The binder, an antibody Fv, covered a patch of the peptidoglycan-binding protein made of a charged helix face and an adjoining glycine-rich loop that displayed an arginine, a tryptophan and acidic side chains. Complexes and their effects on binding were computed from structural models, not measured.

Target sequence: MENGSSGDDVVQLQRSLAECNGISVGRWGADGEYGGDTESAVRTFQQGHNLSPDGVYGPATRSAMLWNVYDYSGNWTGCRHL

Starting design: VH: QVQLQESGPGLVKPSETLSLTCTVSGGSITGDWIDLGWIRQPPGKGLEWIGSIYESESIDYNPSLKSRVTISVDTSKNQFSLKMNSMTAADTAVYYCARSQLRIFPVRSRPGREEESYWGQGTLVTVSS VL: QSALTQPPSVSGAPGQRVAISCTGSSANFKNRDNLHWYQQLPRTAPKLLIYGSSNRASGVPDRFSGSQSGTSASLVITGLQPEDEADYFCQSVDYDIYAIVFGTGTKVTVL

Folding the sequences together gives this model.
């Protein structure tokens, strides 16, 4: 995912960056649009984890992140690596 | 404990400018993820968002009101303010200030209790000739 | 102006179940974390009841529950009590125009 991406996958990225990794994705929160605020948030995460800080979400960034995890009933169960 | 109090005139003449101030006590109006808002409610009707200021810097307005609304903050007095130009009878309402999660903020704690929802008691503003 | 649609009123006897719908566009329901419910008692400020579609705010009894699916959300009150007589509003963000929007409001009457 990168600047210009949109949809439910972007929402999950945005929520996990904010809720599990403590990085703001902007004042409108997880709006499902990978824009400048989300690019900056991903870049900040990458810098803090010795990843290439290009602001582009990929496999290395996904593996380094903590993610919101839900059970089959939709109940939040914690923040975990994937 | 955070408390908010609206102050300003209860009566405004048509075409004049409403000016309201919200004074916050028991907590700061500055800081990460703090969102402050103005909301109004005409008598017997529903709630309408007027605008918000995020982290004392980023201001957003309801598009239907944006042309005549200004929100500002005075950090030295722990206050934020609303000005609304060209008042009409349709603007008669109870005006609330709030420090509240009206927009999405990170939920740091699950099963958390870190929701913020602090509202003033509201002040009635009547627009009358 | 544009608002989330709620029934104007619902009623029930003490102990019964009532449900309040809140419907809007896909722009209003992009993110379940931004859907909230407020209880407003007469002549008071709104009080946060449910946040993020289904989380009860501090001090809210378990007889209140919320859910969201598609472009619809629901607030359910089970075991209806006389003190539940109030106005109820849903609230979300409209992501087409980037505005906070409230529902039209529902008056709950306890018979």

Binder residues carry the prefix H: (heavy) or L: (light), target residues have none, and numbering is sequential along each chain. Each variant was made from and compared with the current lead, initially the starting design.

L:Asn34Phe replaced a CDR-L1 residue that had no consistent target contact. Predicted affinity was essentially unchanged, and the mutation was not kept. In a shifted pose, the ring lay against Arg27, Trp28 and Gly29, while Arg27 gained a salt bridge to H:Asp35 and lost packing with H:Ser58 and H:Arg103. These changes may have cancelled out.

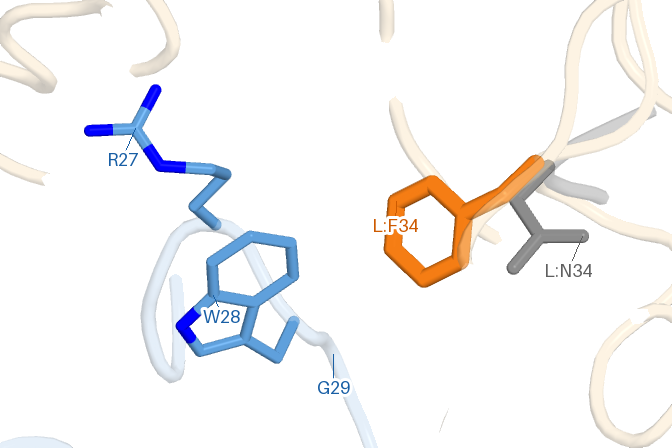
L:Asn34Phe is shown with the old side chain in gray, the new one in orange, and target residues Arg27, Trp28 and Gly29 in blue. Only one of the repeated predictions is pictured each time, with dashes for its possible hydrogen bonds; the discussion ignores those that don't recur across predictions.

H:Arg110Gly removed a CDR-H3 side chain that only grazed Glu19. The variant came out level in the prediction and was set aside. Glycine made no persistent contact, and the arginine had apparently contributed little in this pose.

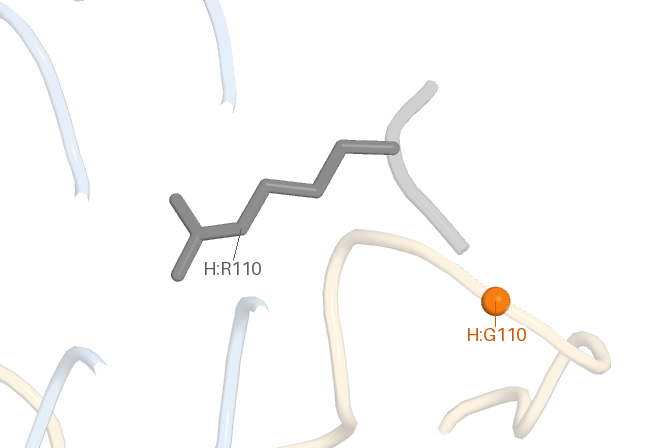
The site of H:Arg110Gly is shown, with no target residue close enough to draw.

H:Arg103Phe altered a CDR-H3 arginine that rested against Trp28 and the like-charged Arg27. Predicted affinity fell sharply, and the mutation was discarded. The variant could not be placed reliably on the target, so the cause remained unclear; removing an apparent charge repulsion was evidently not enough.

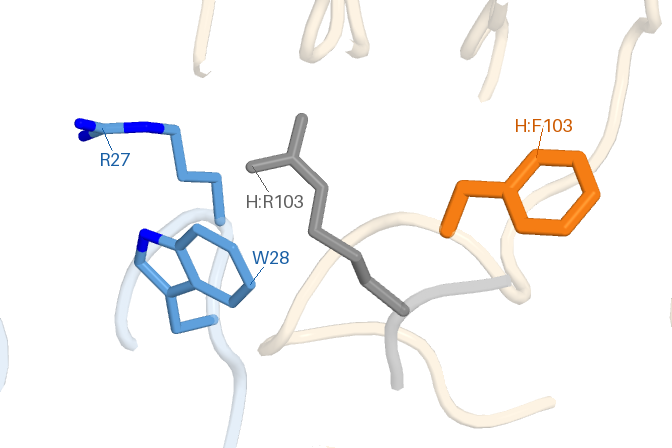
H:Arg103Phe is shown beside target Arg27 and Trp28.

L:Asp33Glu lengthened a CDR-L1 residue that packed and formed a salt bridge with Arg15, close to the negative Glu19. The predicted effect was neutral, so aspartate stayed. Glutamate preserved the bridge and the proximity to Glu19 but lost the packing, suggesting that charge mattered more here than length.

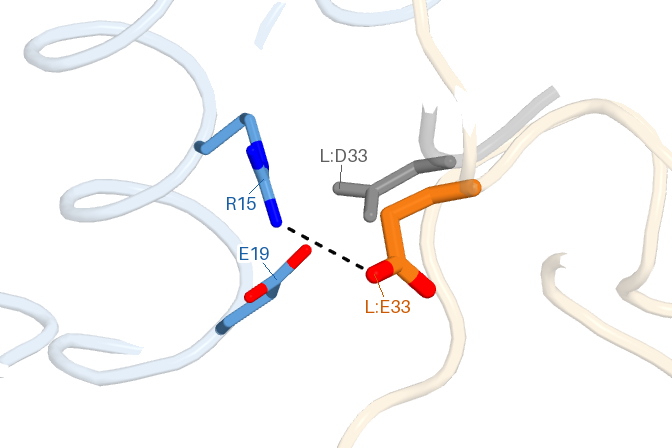
L:Asp33Glu is shown with target Arg15 and Glu19.

L:Tyr95Glu replaced a CDR-L3 tyrosine that hydrogen-bonded to the Trp28 backbone and leaned on Asp31. The result was a large predicted loss, and tyrosine was retained. No dependable pose emerged, but losing the ring and its hydroxyl donor while placing a carboxylate near Asp31 was plausibly unfavorable.

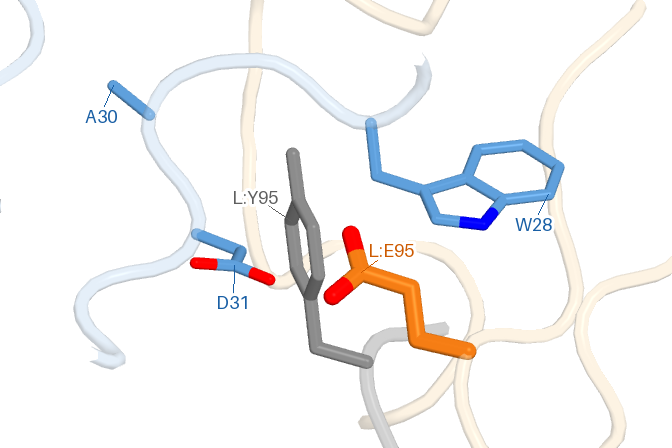
L:Tyr95Glu is shown near target Trp28, Ala30 and Asp31.

H:Arg113Tyr changed a CDR-H3 residue with no stable target contact. Predicted affinity rose, and this variant became the current lead. The tyrosine only brushed Glu19, but the pose shifted: H:Trp33 met Ala18, and Arg27 left H:Arg103 and its packing with H:Ser58, gaining a salt bridge to H:Asp35 and a hydrogen bond to the H:Ser52 backbone. The benefit may have been indirect, although a similar rearrangement around Arg27 had brought no gain with L:Asn34Phe.

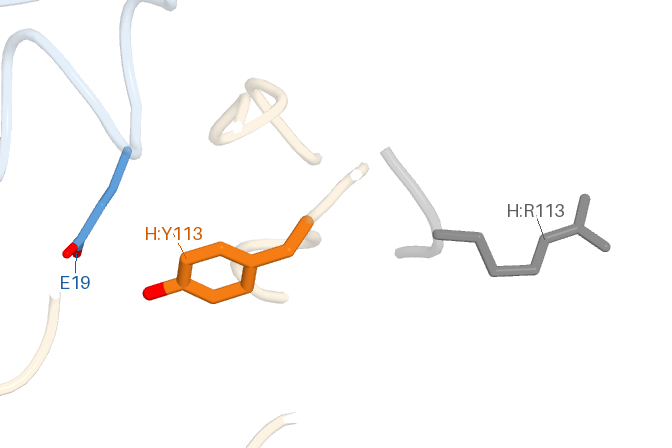
H:Arg113Tyr is shown next to target Glu19.

L:Asn31Arg replaced a CDR-L1 residue that now lightly touched Arg15, Trp28, Gly29 and Ala30. It came out behind in the prediction and was dropped. Arginine lay against Ala30 and hydrogen-bonded to its backbone, but H:Pro106 lost contact with Gly22, and L:Tyr95 no longer packed against Trp28. Those losses, or added positive charge near Arg15, may have outweighed the new bond.

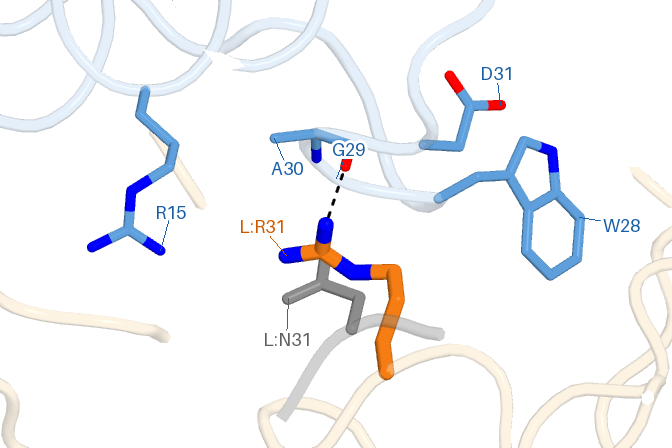
L:Asn31Arg is shown with target Arg15 and Trp28 through Asp31.

H:Asp35Glu extended the CDR-H1 residue that packed against Arg27 and paired with its charge. The predicted effect was strongly negative, and the current lead stood. Glutamate kept both interactions and L:Ile100 gained contact with Arg27, but the arginine lost its salt bridge to H:Asp60 and its hydrogen bonds to the H:Ser52 and H:Ser58 backbones. The extra methylene probably displaced it from a closely fitted polar pocket.

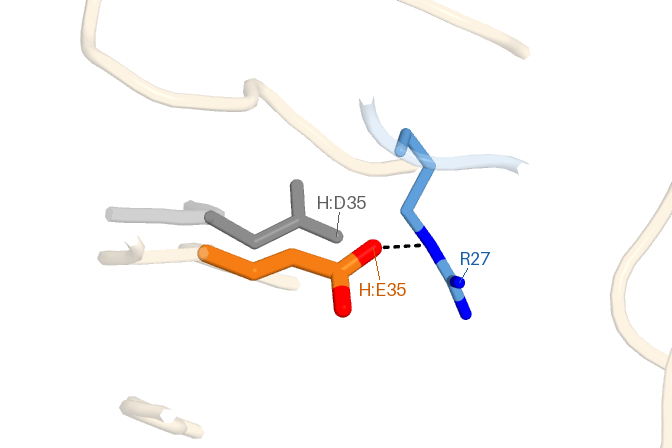
H:Asp35Glu is shown with target Arg27.

H:Arg110Gly was tried again in the current lead, where this arginine rested on Trp76. This time it gave a predicted gain and was carried forward. Glycine scarcely reached Trp76, and H:Pro106 lost its contact with Gly22. The contacts did not explain the result; extra flexibility or reduced bulk may have suited CDR-H3 only once H:Tyr113 was present.

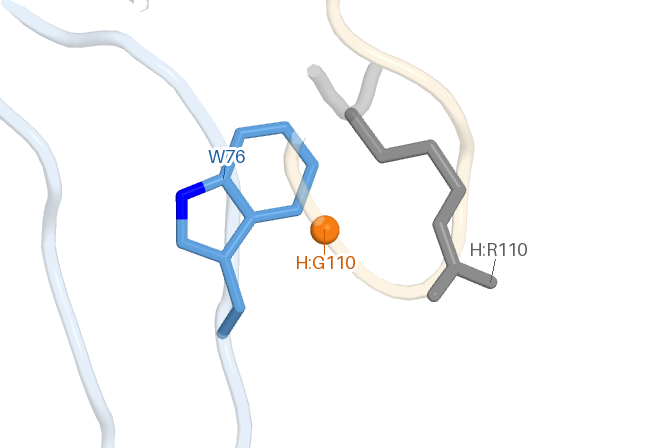
H:Arg110Gly is shown beside target Trp76.

L:Asn31Leu and L:Asn34Phe together replaced two CDR-L1 asparagines, neither then in regular contact with the target. The pair came out ahead in the prediction, and both entered the current lead. Leucine settled against Ala30, and phenylalanine against Trp28 and Gly29, plausibly covering nonpolar surface on the loop. Neither could be credited individually, since L:Asn34Phe had been neutral in an earlier background and L:Asn31Leu was never tried alone.

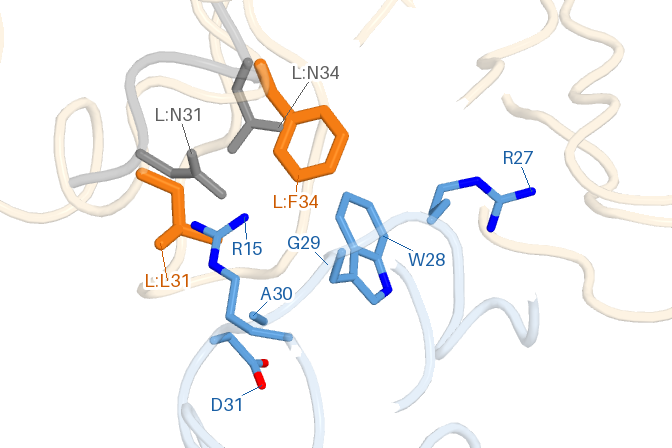
L:Asn31Leu and L:Asn34Phe are shown with target Arg15 and Arg27 through Asp31.

H:Ile53Leu changed the branching of a CDR-H2 residue in marginal contact with Arg27. Predicted affinity held steady, and isoleucine stayed. Leucine was just as peripheral, which likely explained the tolerance.

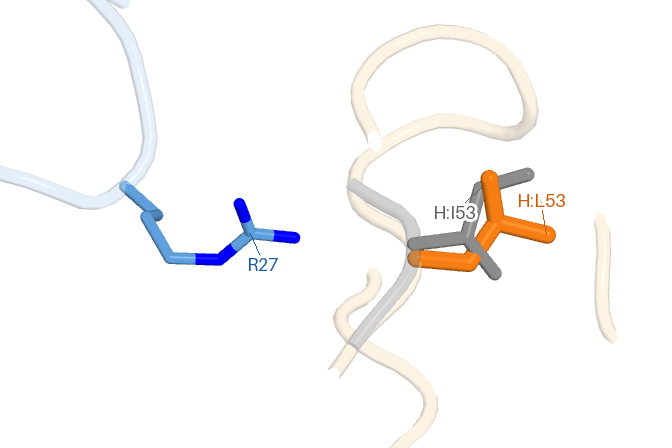
H:Ile53Leu is shown near target Arg27.

H:Pro111Arg replaced a CDR-H3 proline lying against Glu19 and Trp76. It was expected neither to help nor to hurt and was not adopted. Arginine formed a salt bridge with Glu19 but also pressed against the positive Arg15. Nearby, H:Pro106 and H:Arg108 gained contacts with Trp76, while H:Tyr113 lost Glu19 and H:Ile104 lost Ala18, in what appeared to be an even trade.

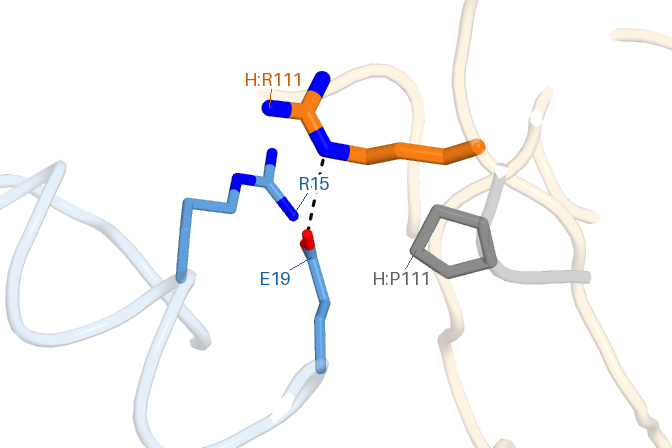
H:Pro111Arg is shown with target Arg15 and Glu19.

L:Tyr98Asp exchanged a CDR-L3 tyrosine that sat against Trp28 and hydrogen-bonded to Asp31. Predicted affinity fell steeply, and the variant was rejected. The pose shifted, and aspartate still touched Trp28 but made no bond to Asp31. A short carboxylate probably covered the indole poorly and repelled the target's aspartate.

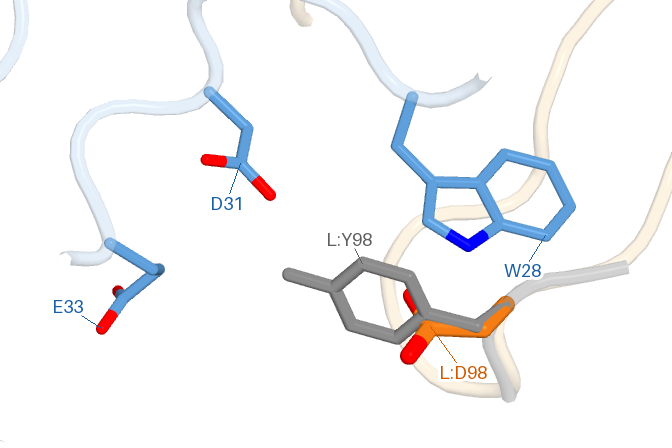
L:Tyr98Asp is shown with target Trp28, Asp31 and Glu33.

L:Ile100Leu altered a CDR-L3 residue at the edge of Trp28. No appreciable change was predicted, and the current lead was kept. Leucine made the same faint contact, suggesting little sensitivity to branching there.

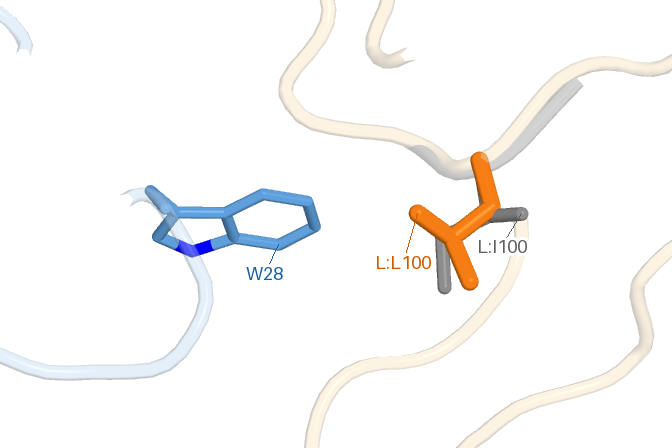
L:Ile100Leu is shown beside target Trp28.

H:Pro111Gln and L:Asp33Gln jointly replaced the proline against Glu19 and Trp76 and the aspartate paired with Arg15. The combination was expected to hurt severely and was not retained. No reliable complex was obtained. Loss of the Arg15 salt bridge was a plausible cause, since L:Asp33Glu and H:Pro111Arg had each been tolerated, but neither glutamine was tested separately.

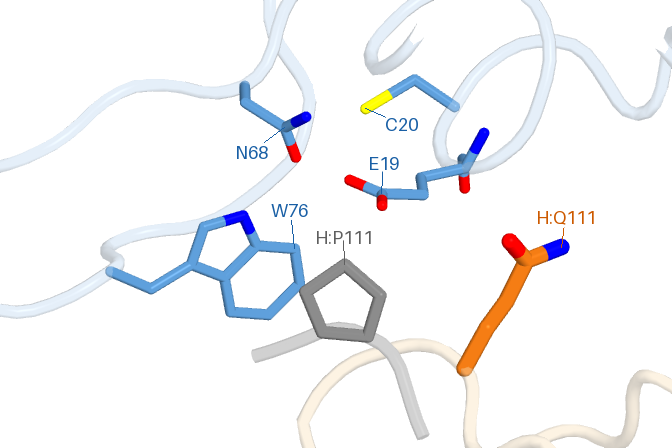
H:Pro111Gln is shown with target Glu19, Cys20, Asn68 and Trp76.

The best design overall carried H:Arg110Gly, H:Arg113Tyr, L:Asn31Leu and L:Asn34Phe. It came out far ahead of the start in the prediction, with moderate confidence in the modelled interface.

Final design: VH: QVQLQESGPGLVKPSETLSLTCTVSGGSITGDWIDLGWIRQPPGKGLEWIGSIYESESIDYNPSLKSRVTISVDTSKNQFSLKMNSMTAADTAVYYCARSQLRIFPVRSGPGYEEESYWGQGTLVTVSS VL: QSALTQPPSVSGAPGQRVAISCTGSSANFKLRDFLHWYQQLPRTAPKLLIYGSSNRASGVPDRFSGSQSGTSASLVITGLQPEDEADYFCQSVDYDIYAIVFGTGTKVTVL

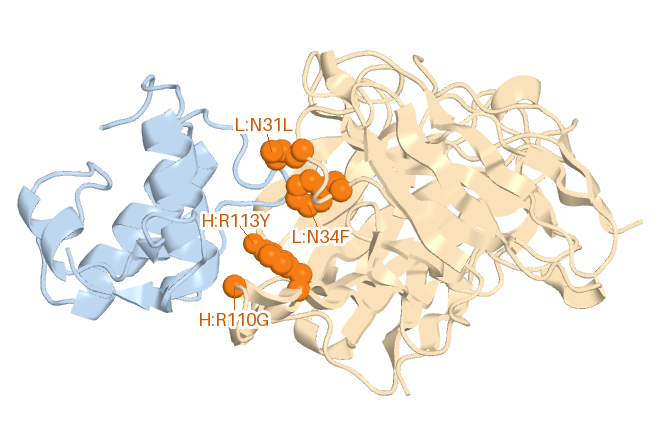
The whole final complex is shown with the target in pale blue, the binder in pale orange, and side chains that differ from the start as orange spheres.

The predictions favored a binder built around Arg27 and Trp28. Arg27 suited a precisely spaced acidic pocket formed by H:Asp35, H:Asp60 and the H:Ser52 and H:Ser58 backbones, flanked by H:Tyr54. The stretch from Trp28 to Asp31 suited nonpolar cover from L:Leu31, L:Phe34 and L:Val93, with L:Tyr95 and L:Tyr98 supplying both rings and hydrogen bonds. On the helix, the favored design offered Arg15 a carboxylate at L:33, covered Ala18 with H:Trp33 and H:Ile104, and hydrogen-bonded to Glu19 through H:Tyr113, alongside glycine at H:110. The models disfavored acids in place of the CDR-L3 tyrosines, a longer acid at H:35, arginine at L:31, phenylalanine at H:103, and paired glutamines at H:111 and L:33.